Side-chain preferences of a minibinder against GstB

An isoleucine on a helix of glutathione S-transferase GstB, from Alphaproteobacteria, lies surrounded by aromatic side chains of the 71-residue minibinder examined here. All structures and outcomes are computed, and none is measured by experiment.

Target sequence: MLKIWGRDTSSNVQKVLWICHELNINFERVDVGGPFGGLDNIEFVKLNPHSKIPVINDNGYVLYESHAILRYLNSKYGKNRFSSDDVKEQSIIDKYMDWVHTELSAYMIPVLIGLIRTPEEKRNFEVINENNLKSENLWEILNFHLNDNKWISRNNFSLADICCGVWAWRRYNLDTRKKDLKNIDRWFKELKQRDSFIKIVMKPLS

Starting binder: SDADSADVTVYVYRDPDGRYVYYVFVDSGAGEEIYVFTSPDGSLATVRAVVAEAARRAGVSEIDKFKRWDF

A model of the two together, with the target as the first chain:
């Protein structure tokens, strides 16, 4: 039995729930993080000393780091369906999985804090707008990369689309100024055709 | 005299330069105050230190509820 710790509204948890839905993996999920608390609980810290979600336990094997979990599940249960045997294609998948972690989310998070977690009367729109512009510049990089391709790795839906797709939902659901990015719009429309994206990712932001 | 108390919520994320940014929300009877700290260190000890400093700045002597939020 696969067990997953993490609230289902967390972006990093949604990545893991998304691949599970794509692969028809059965699991038990435990609410931890956000309004549920529990991140500082000694029992949880034993599972992940960084006190972050998601964490999985797969028949006694405990693993944390959402992108590592994605690769693990894709390999073990997915026959590597969402990765590539082509070295160059796989390097693109890996690049955007890293890029979303190190670049995009770092600018998206302060916008999320500012608009979703901050009372309206306390919002700092100078900070919000600055970070939003920087995030939109990064979305423009992805827009240029997509060109006329359906998916980030070009022809195939991959782990890169999962990792970036959770943030695409947030981009369109934050009350921010958006650049006109036609390739992102097309890619997002393709994401919205996937049952797993609809069920797992398309939730009110929190 | 009674100690002033508050609920505290902390958001932590890593900026593109690799620094940890802490948003500390202190919600007391006097209202909610937001404090922002940066540190090269993302440890739980640093979380406790920024919470303590935010409480001090807000004039709060007791924390009723503490939550750390994730993304």
């Amino acid at each position: 039995m696969l067990k997953i710790w993490g609230r289902d509204t967390s972006s990093n948890v949604q990545k893991v729930l998304w691949i599970c839905h794509e692969l028809n993996i059965n699991f038990e999920r435990v609410d931890v993080g956000g309004p549920f608390g529990g991140l500082d609980n000694i029992e949880f810290v034993k599972l992940n000393p960084h006190s972050k979600i998601p964490v999985i336990n797969d028949n006694g094997y405990v693993l944390y780091e959402s992108h590592a979990i994605l690769r693990y599940l894709n390999s073990k249960y997915g026959k590597n369906r969402f990765s590539s045997d082509d070295v160059k294609e796989q390097s693109i998948i890996d690049k955007y999985m890293d890029w979303v972690h190190t670049e995009l989310s770092a600018y998206m998070i302060p916008v999320l804090i500012g608009l979703i977690r901050t009372p309206e009367e306390k919002r700092n729109f100078e900070v919000i707008n600055e970070n939003n512009l920087k995030s939109e510049n990064l979305w423009e990089i992805l827009n240029f990369h997509l060109n006329d391709n359906k998916w980030i790795s070009r022809n195939n839906f991959s782990l890169a689309d999962i990792c970036c797709g959770v943030w695409a939902w947030r981009r369109y659901n934050l009350d921010t100024r958006k650049k006109d990015l036609k390739n992102i719009d097309r890619w997002f429309k393709e994401l919205k055709q996937r049952d797993s994206f609809i069920k797992i990712v398309m939730k009110p932001l929190s | 005299s009674d100690a002033d108390s508050a609920d505290v919520t902390v958001y932590v994320y890593r900026d593109p330069d690799g620094r940890y940014v802490y948003y500390v929300f202190v919600d007391s009877g006097a209202g909610e105050e937001i404090y922002v700290f940066t540190s090269p260190d993302g440890s739980l000890a640093t979380v406790r230190a920024v919470v303590a400093e935010a409480a001090r700045r807000a004039g709060v002597s007791e924390i009723d509820k503490f939550k750390r939020w994730d993304f």

That isoleucine, I113, forms a nonpolar patch with target I109, P110 and L112, bordered by R117. The binder covers it mainly with its strands, the fourth of which also reaches target loops around P35 and S51. Each mutant is made from and compared with the template, the best design so far.

(1) The edit is Y to L at position 13, in the first strand, where tyrosine rests on target I109, P110 and I113. Carrying leucine, the binder is predicted to bind far worse than the template. No reliable bound arrangement emerges, perhaps because leucine cannot span the patch as the broad ring does.

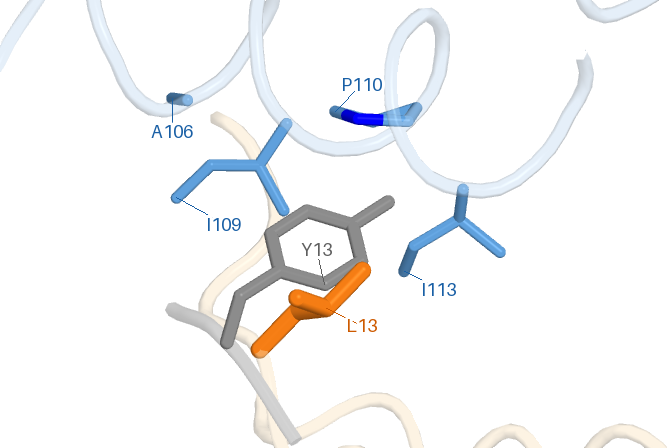
Y to L at position 13 near target I109, P110 and I113, with the old side chain gray, the new orange and target residues blue. Throughout, dashed lines are the polar contacts of just the one model drawn; the discussion ignores those that don't recur across predictions.

(2) This mutant combines D to P at position 15, I to V at position 34 and F to L at position 71. D15 grazes target A106 and I34 meets K122, while the terminal F71 contacts I109, L112 and I113 and hydrogen-bonds through its backbone to S10, S11 and N12. With these edits, predicted affinity falls steeply. The binder cannot be placed with confidence, and this mutant alone cannot apportion the loss.

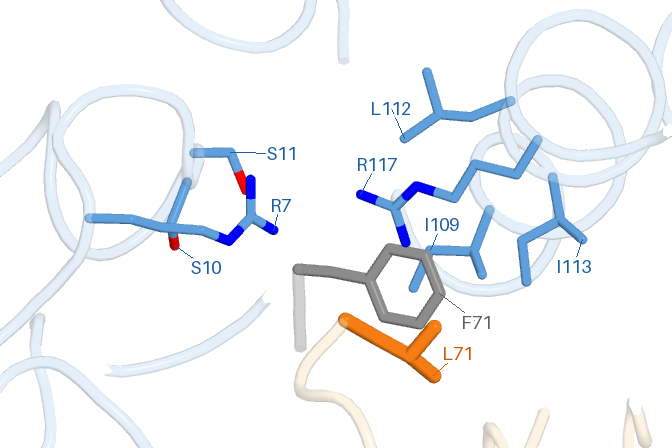
F to L at position 71 near target S10, S11, I109, L112 and I113.

(3) The edits are Y to Q at position 11, F to E at position 25 and E to T at position 32. Both rings contact target I113, Y11 also meeting R117 and F25 meeting T118, while the E32 backbone hydrogen-bonds to target K122. Given these edits, binding is expected to be essentially unaltered, and the template stays. Q11 keeps I113 and hydrogen-bonds to R117, E25 only brushes R117, and T32 adds target P119. New contacts may offset lost aromatic packing.

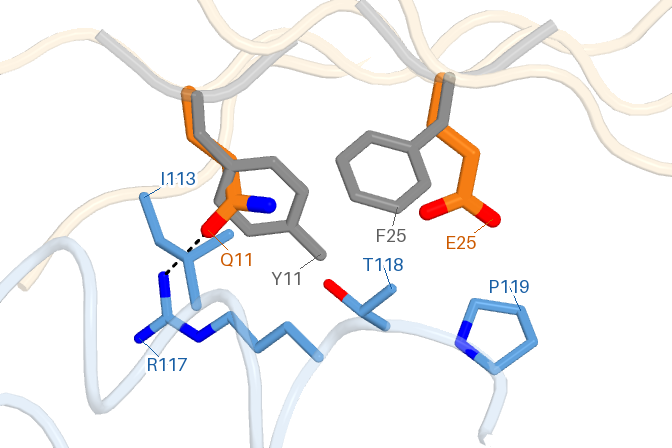
Y to Q at position 11 and F to E at position 25 near target I113, R117 and T118.

(4) E to M at position 32 replaces the third-strand glutamate whose backbone bonds to target K122. Carrying methionine, the binder is predicted to bind better and becomes the template. M32 keeps that bond and lies against target P119, although binder I34 loosens from K122. A flexible nonpolar chain probably suits the proline ring better than a carboxylate does.

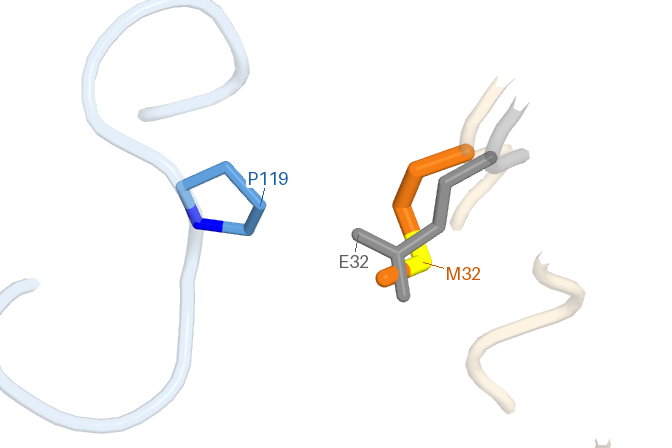
E to M at position 32 beside target P119.

(5) This mutant has P to E at position 16, W to Y at position 69 and F to D at position 71. P16 touches target A106 and Y107, W69 covers G34, P35 and R117, and F71 occupies the nonpolar patch. With these edits, computed affinity stays about where it was, and the mutant is set aside. E16 retains Y107, Y69 meets target R7, G34 and P35, and D71 keeps I109 while forming salt bridges with R7 and R117. Charge pairing may partly repay lost packing.

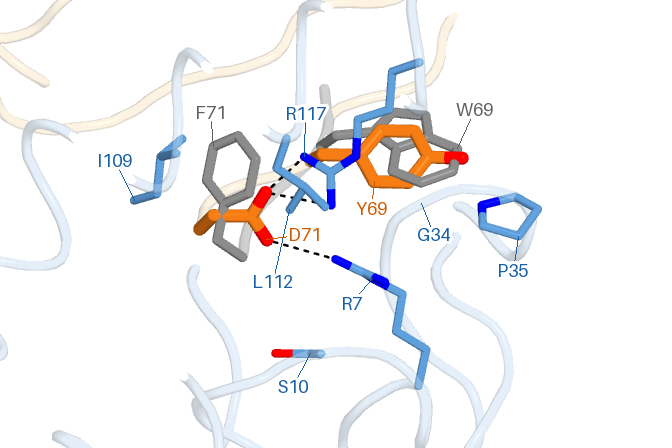
F to D at position 71 and W to Y at position 69 near target R7, P35, I109 and R117.

(6) W to Y at position 69 now comes alone, replacing the fourth-strand indole over target G34, P35 and R117. Given tyrosine, binding is expected to improve, and the edit is kept. Y69 holds those contacts and adds R7. Binder K67 settles against G34 and P35, and L44 against target S51, while F71 loses its bond to S10. The smaller ring may allow closer seating, and its benefit suggests that the other edits in mutant 5 together carry a cost.

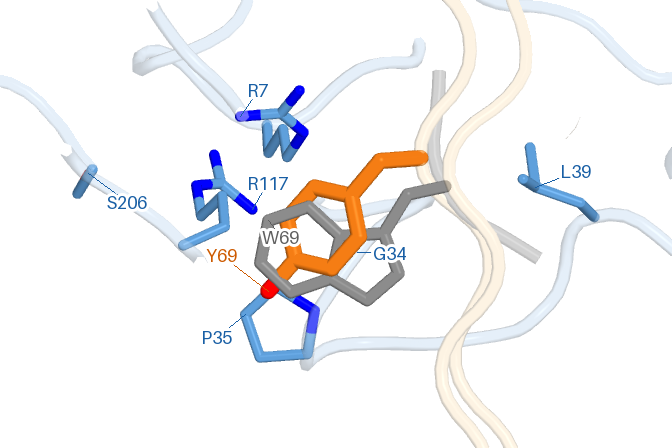
W to Y at position 69 near target R7, G34, P35 and R117.

(7) I to V at position 34 shortens a third-strand residue that only skims target T118 and K122. Carrying valine, the binder is predicted to bind far worse than the template. V34 has no lasting target contact, and binder F71 loses I113, suggesting that the extra methyl group helps position the sheet.

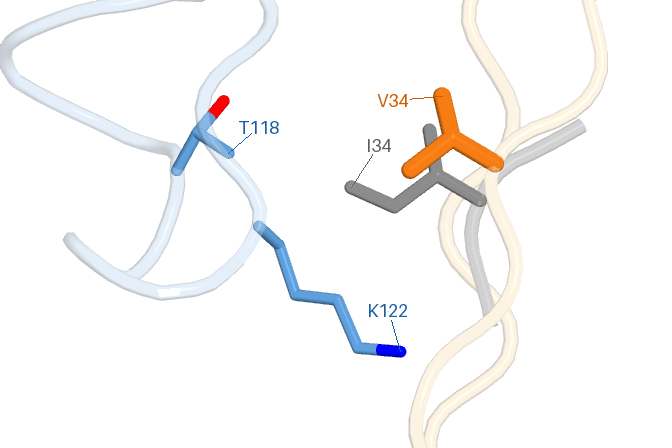
I to V at position 34 near target T118 and K122.

(8) D to A at position 15 removes a first-strand carboxylate from a residue scarcely reaching target A106. With alanine, modelled affinity falls sharply. A15 makes no stable contact, and binder L44 leaves target S51. The contacts do not explain so large a loss; aspartate may support the binder's adjoining loop.

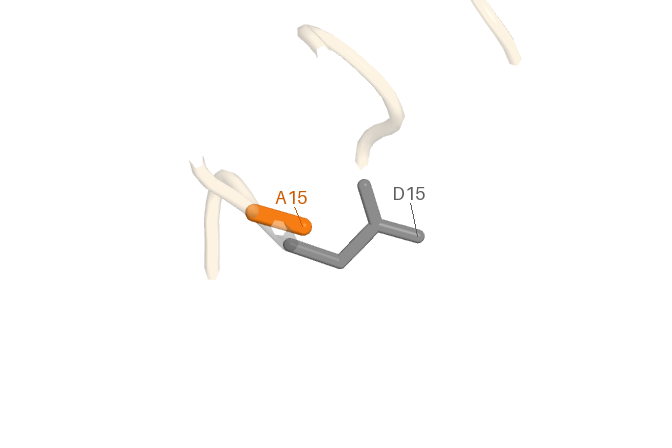
D to A at position 15, with the old binder superimposed on the new pose.

(9) F to W at position 25 enlarges a second-strand ring lying on target I113 and T118. Given tryptophan, expected binding is greatly diminished. W25 touches the same residues, so contacts offer no explanation, though its bulk may be hard to accommodate.

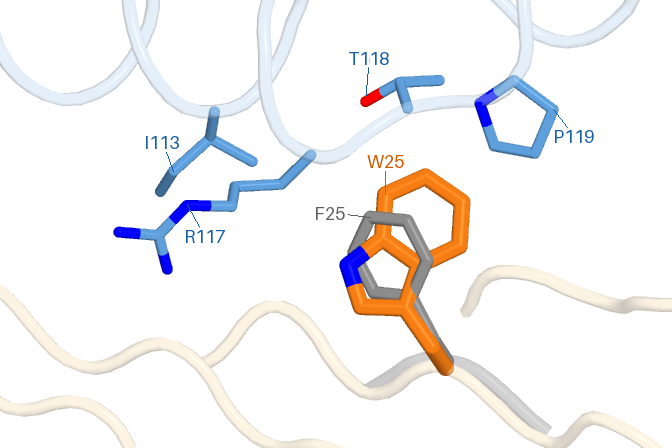
F to W at position 25 near target I113 and T118.

(10) F to I at position 71 alters the terminal residue against target I109, L112 and I113. Carrying isoleucine, the binder is predicted to bind far worse than the template. No dependable complex results. A branched aliphatic chain seems to supply neither the ring's fit nor the salt bridges available to aspartate.

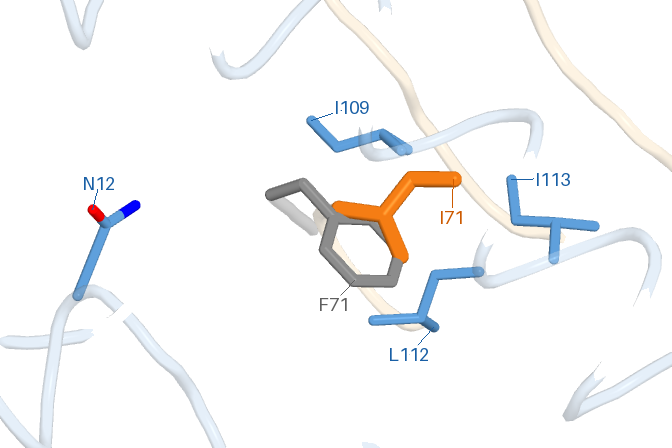
F to I at position 71, overlaid on the template's pose near target I109, L112 and I113.

(11) The edits are D to L at position 15, E to Y at position 33 and Y to R at position 69. D15 and E33 lightly touch target A106 and K122 respectively, and Y69 contacts R7, G34, P35 and R117. With these edits, predicted affinity drops heavily. The binder's placement becomes uncertain. Losing D15 might suffice, and R69 could repel the target's arginines, but the effects are not separable.

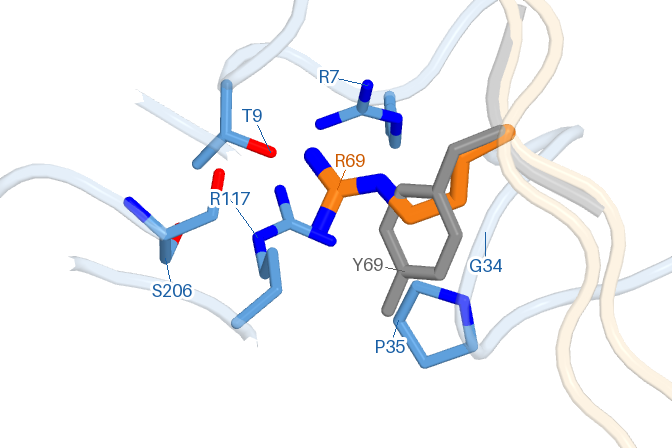
Y to R at position 69, overlaid on the template's pose near target R7, P35 and R117.

(12) K to R at position 67 exchanges a fourth-strand lysine resting on target G34 and P35. Given arginine, expected binding is about the same, and lysine is retained. R67 meets the same residues, so either long basic chain appears to serve.

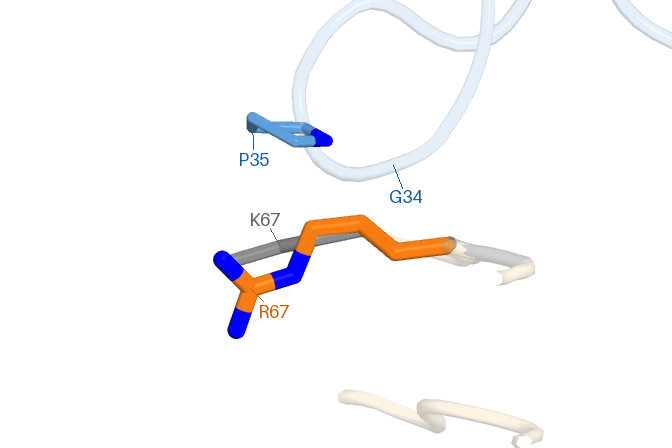
K to R at position 67 beside target G34 and P35.

(13) Y to H at position 69 changes the ring spanning target R7, G34, P35 and R117. Carrying histidine, the binder is predicted to bind worse than the template. H69 keeps only G34, and binder L44 and K67 lose their packing. Tyrosine plausibly offers the best-fitting size, between histidine and tryptophan.

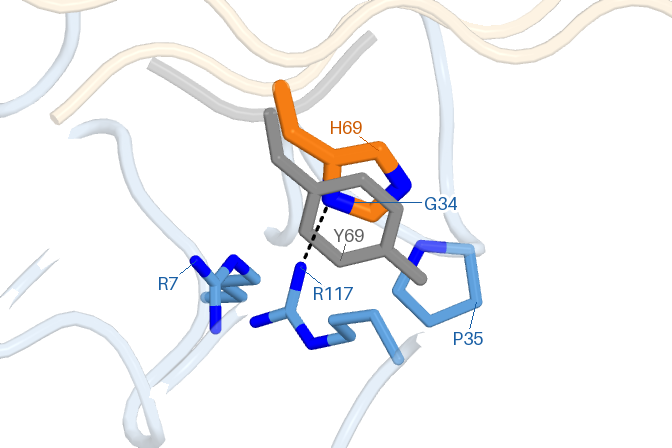
Y to H at position 69 near target R7, G34, P35 and R117.

(14) This mutant joins Y to D at position 11, S to T at position 61 and D to S at position 70. Y11 lies on target I113 and R117, the loop residue S61 has no persistent contact, and D70 now touches target K52. With these edits, predicted affinity rises, and all three enter the template. D11 preserves the packing and adds a salt bridge to R117, which binder F25 now also meets. T61 stays off the target and S70 keeps K52. The charge pair is a likely contributor, although no mutant isolates it.

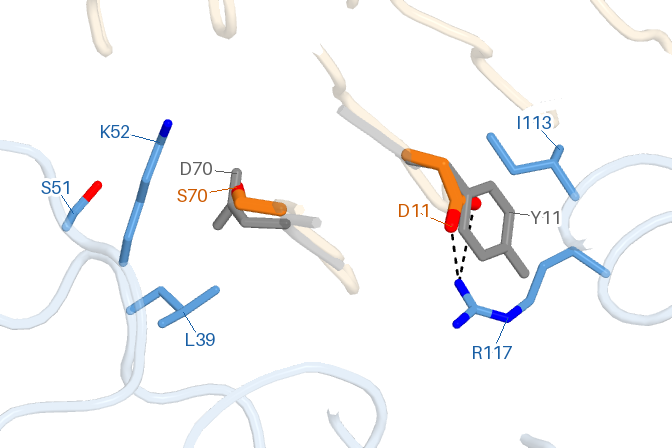
Y to D at position 11 and D to S at position 70 near target K52, I113 and R117.

(15) Y to H at position 13 replaces the ring covering target I109, P110 and I113. Given histidine, binding is expected to be much weaker. H13 retains I109 and P110 but misses I113. As with leucine, insufficient reach across the patch is a probable cause.

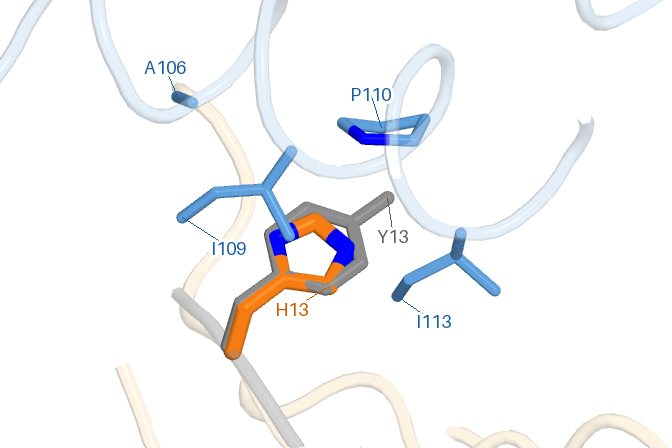
Y to H at position 13 near target I109, P110 and I113.

The best design overall is mutant 14, predicted to bind far better than the starting binder, with a confidently modelled interface. It carries forward D11, M32, T61, Y69 and S70.

Final binder: SDADSADVTVDVYRDPDGRYVYYVFVDSGAGMEIYVFTSPDGSLATVRAVVAEAARRAGVTEIDKFKRYSF

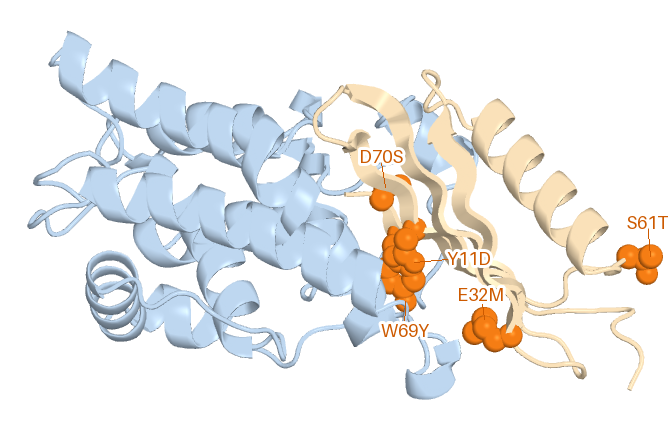
The final complex, with the target pale blue, the binder pale orange and side chains that differ from the start as orange spheres.

Against this target, the predictions favor aromatic cover of the I113 patch by binder Y13, Y23, F25 and F71, although Y23 is never varied. At the margins they favor methionine at 32 against target P119 and tyrosine at 69 over target G34 and P35, with lysine or arginine at 67. Aspartate at 11, facing target R117, is favored as part of a combination. Binder R68, also unvaried, supplies a salt bridge to target D40 and hydrogen bonds to S51.

The predictions disfavor leucine or histidine at 13, tryptophan at 25, histidine at 69 and isoleucine at 71. They also favor leaving binder D15 and I34 intact, since slight contact with the target does not make a residue safe to replace.